# Tuning a minibinder against HypA, mutation by mutation

The target was HypA from Methanothermobacter thermautotrophicus, a maturation factor that helps deliver nickel to hydrogenases. The site lay mostly on helices near its N-terminus, where a hydrophobic patch was bordered by polar and largely acidic side chains.

Target sequence: MHELSMADAIVRTVIDAAEKNDAVEVLEVTVEIGQLTLLNPEQIEFMLDVLSEGTILEGARFNLEVVPVEIECECGYEGVVEADELDHFAPVIKCPACGGHEFHVRAGRECNVKNIKIEKKD

Starting binder, 69 residues: QRRAELRARFNRSVLRAPPGEEFREEFYSPDPERGRRIVAAIVRHLEDDWDIEVEIDGNTIRLTFRRKQ

Modelled complex:
Amino acid sequence: MHELSMADAIVRTVIDAAEKNDAVEVLEVTVEIGQLTLLNPEQIEFMLDVLSEGTILEGARFNLEVVPVEIECECGYEGVVEADELDHFAPVIKCPACGGHEFHVRAGRECNVKNIKIEKKD
Amino acid sequence: QRRAELRARFNRSVLRAPPGEEFREEFYSPDPERGRRIVAAIVRHLEDDWDIEVEIDGNTIRLTFRRKQ
Repeated sequence: MHELSMADAIVRTVIDAAEKNDAVEVLEVTVEIGQLTLLNPEQIEFMLDVLSEGTILEGARFNLEVVPVEIECECGYEGVVEADELDHFAPVIKCPACGGHEFHVRAGRECNVKNIKIEKKD
Repeated sequence: QRRAELRARFNRSVLRAPPGEEFREEFYSPDPERGRRIVAAIVRHLEDDWDIEVEIDGNTIRLTFRRKQ
């Protein structure tokens, strides 16, 4: 389980960005979470709220966007693949066109701050 | 009130865990002061419903959560 570590990294990233932009308040934070991270969005949200207390982030709205898995398969398929959410510790991904495993994952591993909305003094 | 709301959210996020099972978190904190603040905040929000064991091994912090009876 890595929700706490990821939330901590997100909070530190947002605080650094807010300080560099002379923010007096952070209103909203949008976070991309790839489906392949297997992170529980509700636990991430809890951790983000707890870790924000006493910081410039206190009271900010966290919007968590789940990014689906996308592949580029050697068979020629390019597109979304549904991950097996019930198999948390051993997700199995197959190309929906050929059933093979010879593919490159193009999206679905993200964990990053996409956008922040701030208020400045000026 | 906000504390109770956050606690309810956490409890919902782990509803699939049976009573008595452990839930574990581990994180790396190179800043010991920040690491301790994070632990205190988590314990403060969850201690009414959870027994929380904390193990600190250098810069690695491990939390073990057991739901209270």

The patch included HypA's L4, F46, M47, V50 and L51. The binder faced it with helix 1, strand 1 and helix 2. All structures and changes in binding here were computed, not measured. Each binder mutant was compared with the baseline, meaning the best design up to that point.

## E26M and I38W

The binder's E26, on strand 1, grazed target M1 and S5, while I38, on helix 2, rested against target L4 and L51. Together, E26M and I38W greatly weakened predicted binding and were dropped. No reliable pose emerged. Tryptophan may have been too bulky for the patch, although neither mutation was tested alone.

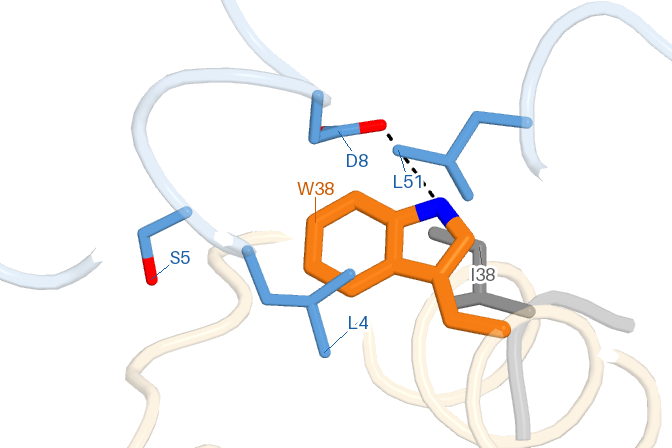
I38W with the old side chain in gray, the new one in orange, and target L4, S5, D8 and L51 in blue. In every panel, a dashed line is a polar contact in that particular model; the text goes by what most predictions agree on, which may be fewer bonds.

## S29M

S29M replaced a loop serine that had no lasting contact with HypA. Predicted binding held, and the baseline stayed. The methionine only brushed target D8 and R12, probably burying too little surface to matter.

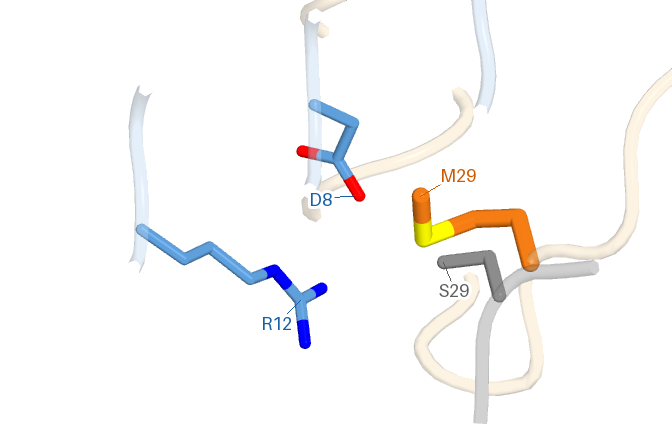
S29M with target D8 and R12.

## E25L

E25L removed a strand 1 glutamate that lay against target M1 and M47, close to the like charge of target E3. Modelled binding was essentially unaltered, and the mutation was not kept. Leucine retained only the contact with M1. Removing the charge was apparently not enough to help.

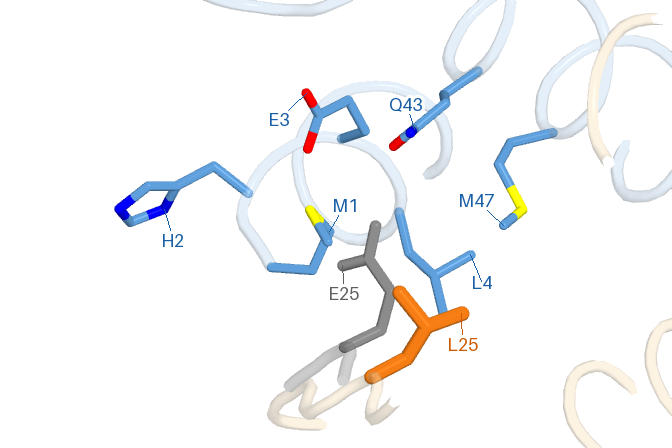
E25L with target M1, H2, E3, L4, Q43 and M47.

## R34E

R34E reversed a charge on helix 2, where the arginine formed a salt bridge with target D8 and leaned on the positively charged target R12. Predicted binding was down, so R34 stayed. The mutant had no dependable pose, but trading attraction to D8 for repulsion was a plausible cause.

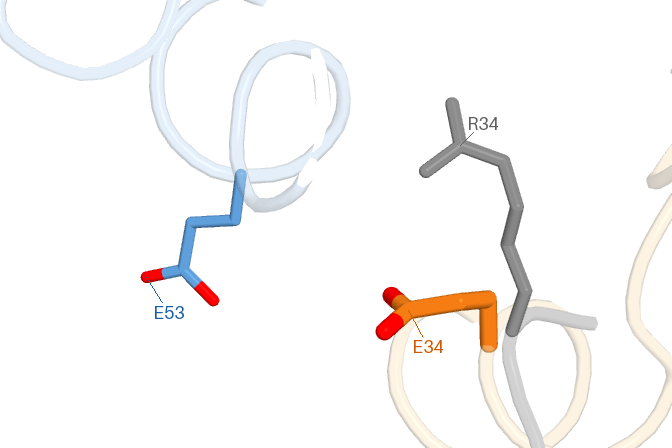
R34E with target E53, the old binder overlaid on the new pose.

## S13R and E25A

S13R replaced a helix 1 serine that hydrogen-bonded to target Q43, and E25A trimmed the glutamate beside target M1, E3 and M47. The pair had little predicted effect on binding and was set aside. The binder took a different pose, with R13 skimming target Q35, L38 and L86, and A25 against target M1 and L4. A similar outcome thus concealed a different interface.

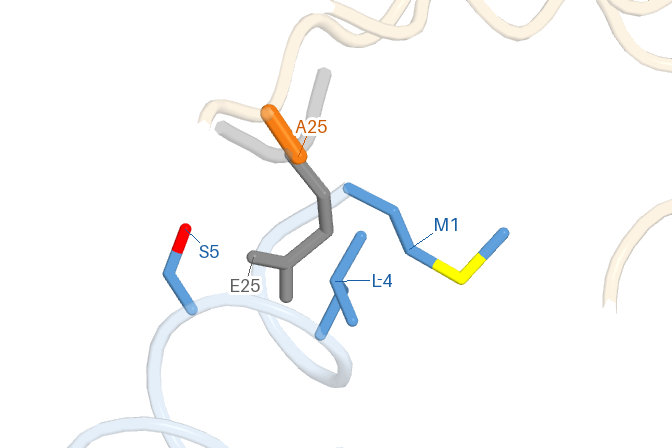
E25A with target M1, L4 and S5, the old binder overlaid on the new pose.

## L15G and E25S

L15G changed a loop residue with no regular partner on HypA, while E25S put a small polar group in place of the glutamate near target E3. The swap left an about equally good binder in the prediction, and the baseline stood. G15 stayed clear of the target, and S25 only grazed target H2 and L4, perhaps too short to do more.

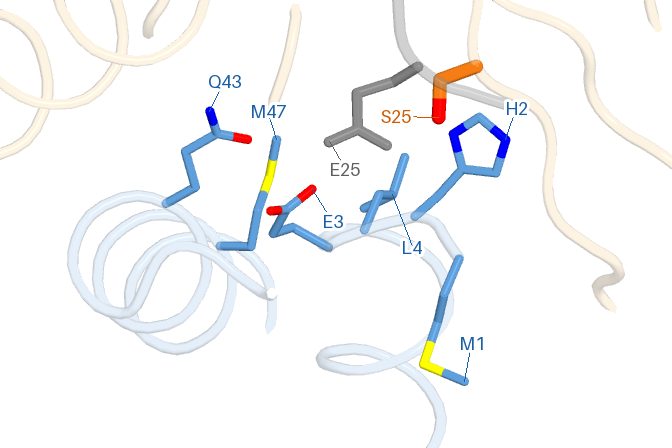
E25S with target M1, H2, E3, L4, Q43 and M47.

## I38L

I38L moved the branch point of the side chain touching target L4 and L51. It left predicted binding much as it was and was not adopted. The pose changed, and leucine met target V50 instead, so one hydrophobic contact may have stood in for another.

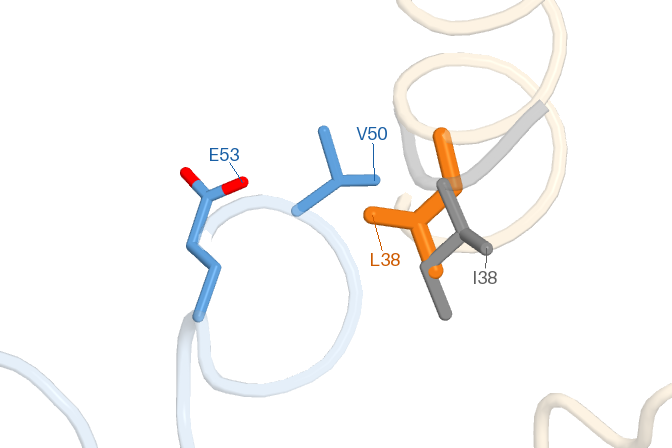
I38L with target V50 and E53, the old binder overlaid on the new pose.

## S13G and E25Q

S13G removed the side chain bonded to target Q43, and E25Q turned the acid beside target M1, E3 and M47 into an amide. Predicted binding improved, and this mutant became the baseline.

G13 made no persistent contact. Q25 hydrogen-bonded to the side chain of target E3 and the backbone of E3 and L4, nestling against both and against target M47. Glutamine keeps glutamate's reach but is neutral and can donate hydrogen bonds, a combination that leucine, alanine and serine lack. That could explain the gain, though S13G may have contributed.

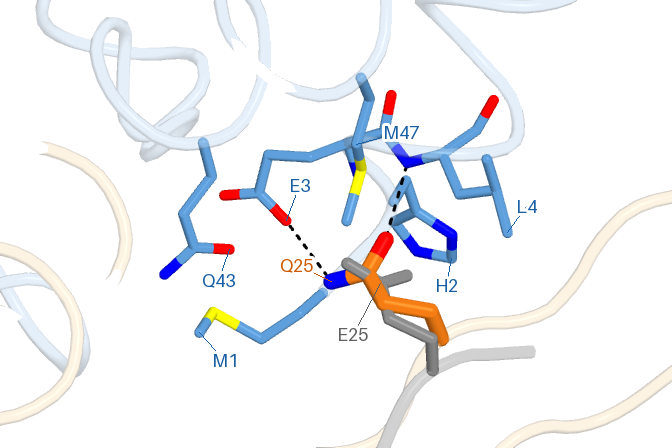
E25Q with target M1, H2, E3, L4, Q43 and M47.

## A17V

A17V enlarged a loop residue that had no stable hold on HypA. Computed binding was about the same, so alanine stayed. Valine found no partner either, which probably explained the indifference.

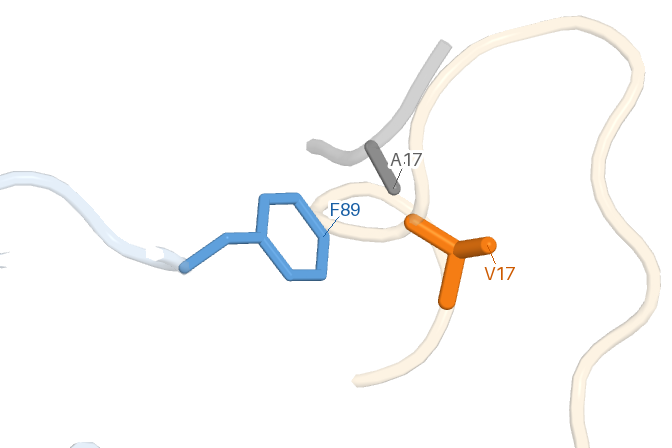
A17V with target F89.

## R9L and S29M

The binder's R9, on helix 1, touched target E42 and formed a salt bridge with target E45, while S29 had no consistent contact. With R9L and S29M, the prediction was that binding was probably down, and the pair was dropped.

L9 lay against target E42, E45 and F46, and M29 brushed target D8. The pose shifted, and binder R3 lost its salt bridges to target D49 and E53. The lost charge pairing may have outweighed the new packing in this particular design.

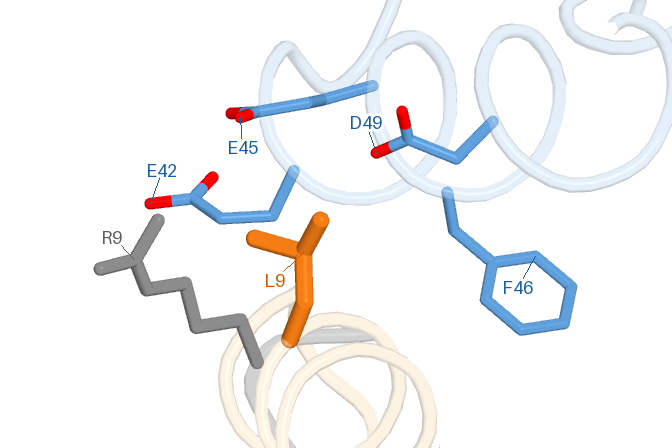
R9L with target E42, E45, F46 and D49.

## V14S

V14S replaced a valine at the end of helix 1 that only just reached target Q43. The mutation enhanced predicted binding and joined the baseline.

S14 hydrogen-bonded to Q43, as did binder Q25, and the backbone of binder G13 bonded to target N40. A small hydroxyl side chain seemed to suit this amide-rich edge better than a hydrophobic one.

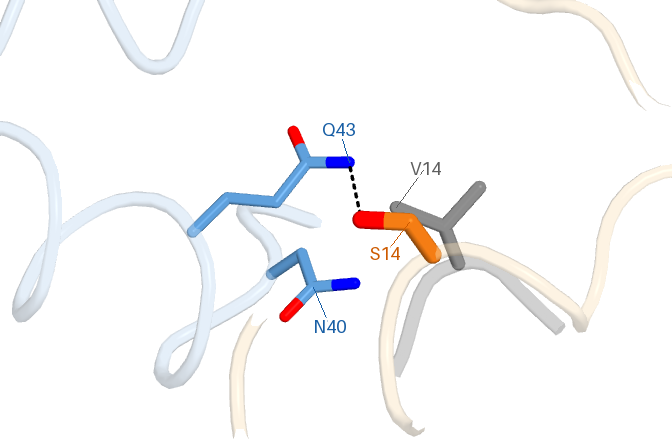
V14S with target N40 and Q43.

## R9L and F27A

R9L again replaced the arginine engaged with target E42 and E45, now alongside F27A, which removed a strand 1 ring resting on target L4 and S5. The swap gave a stronger predicted binder, and both mutations were carried forward.

L9 again met target E42, E45 and F46, while A27 still touched target L4. Binder H45 gained packing against target F46 and E53, and binder R2 took over from R3 in pairing with target D49. The smaller alanine may have let the binder settle more snugly. However, R9L now had both a different partner mutation and a different baseline, so neither mutation could claim the gain alone.

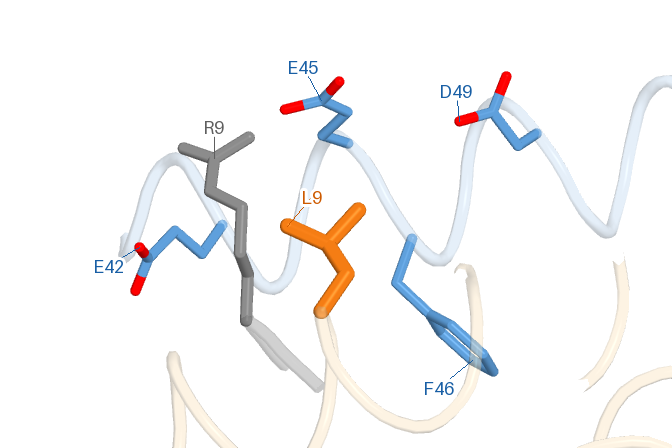
R9L with target E42, E45, F46 and D49.

## S14T and R16G

In this baseline, binder S14 only grazed target Q43, and loop residue R16 had no settled contact. S14T and R16G left predicted binding roughly as it was and were not kept. T14 lightly touched Q43, and G16 skimmed target F89. Threonine preserved the small polar character of position 14, which may have been enough.

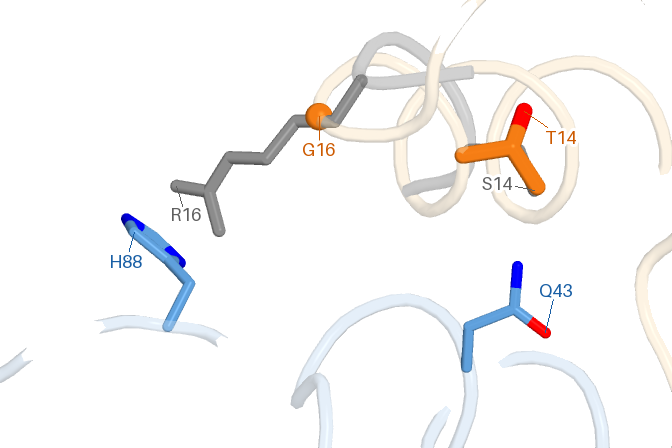
S14T and R16G with target Q43 and H88.

## G13S and D57E

G13S restored serine where the glycine backbone now bonded to target N40 and E42. D57E lengthened a strand 2 residue with no steady partner on HypA. Predicted binding worsened, and the baseline stayed.

S13 kept the backbone bond to N40 but lost the one to E42, instead pressing against target E42 and Q43. Binder Q25 also lost its packing with target L4. E57 remained out of contact, making position 13 the likelier cause, although the pair did not prove it.

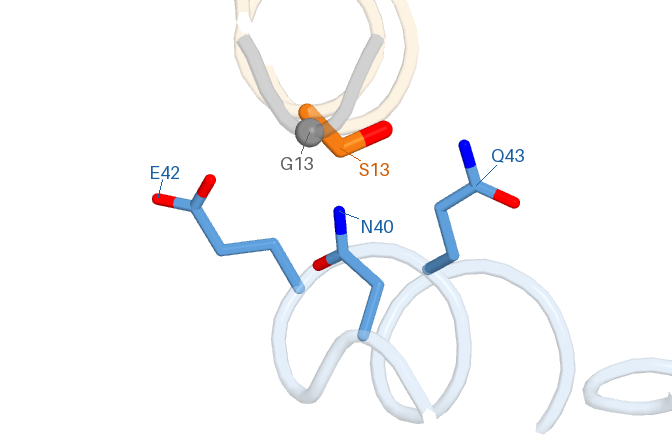
G13S with target N40, E42 and Q43.

## L15R

L15R put a charge at a loop position that did not engage HypA. Modelled binding was practically unaltered, and leucine stayed. R15 found no partner, and new contacts between neighboring R16 and target H88 brought no evident benefit. As with glycine earlier, the side chain here seemed to matter little.

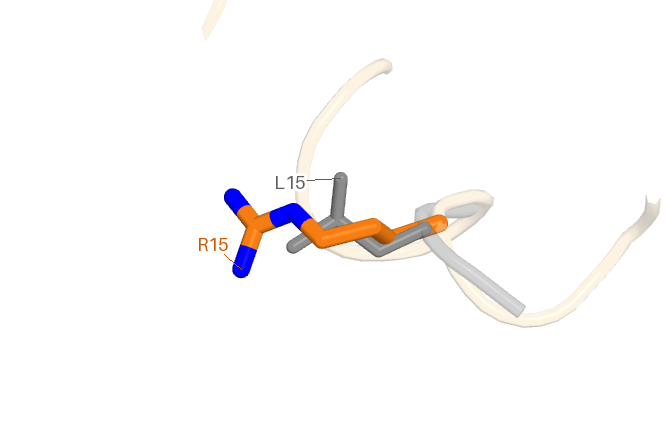
L15R, with no target residue near enough to draw.

## I38N

I38N put a polar amide in place of the isoleucine resting on target L51. Predicted binding was flat, so the baseline stood. N38 still touched L51 and added a hydrogen bond to target D8, possibly offsetting its lower hydrophobicity. Taken with the leucine and tryptophan mutants, this suggested that size mattered more than polarity here.

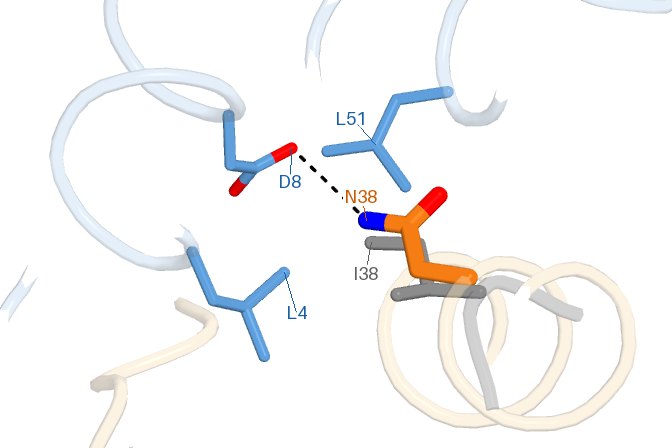
I38N with target L4, D8 and L51.

## R9L, S13G, V14S, E25Q and F27A together

The best design carried these five mutations. It was predicted to bind far better than the start, with moderate confidence in its modelled interface.

Final sequence: QRRAELRALFNRGSLRAPPGEEFRQEAYSPDPERGRRIVAAIVRHLEDDWDIEVEIDGNTIRLTFRRKQ

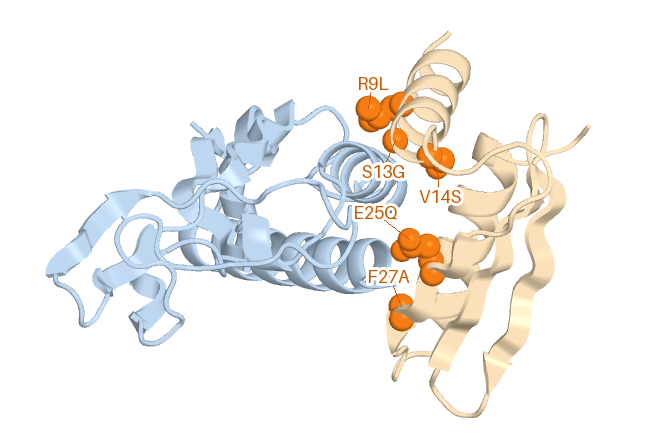
The final complex, with HypA in pale blue, the binder in pale orange, and side chains that differ from the start as orange spheres.

## What HypA wanted from a binder

The predictions favored a hydrophobic center with polar partners around it. Binder L6, L9, F10, H45 and L46 gathered around target F46, while binder A27, I38 and I42 covered target L4, M47 and L51. At the rim, binder R2, R12, R34 and R44 paired with target D49, E42, D8 and E53, respectively. Most of these positions were never mutated, so their roles rested on modelled contacts alone.

The favored changes were a long, neutral hydrogen-bond donor at binder position 25 together with glycine at 13, a small hydroxyl side chain at 14, and leucine at 9 together with alanine at 27. Position 38 tolerated medium-sized side chains, polar or not, and loop mutations at 15, 16, 17 and 29 offered little. The predictions argued against an acid at 34 and, less certainly because they came in paired mutations, against a bulky ring at 38 or a return to serine at 13.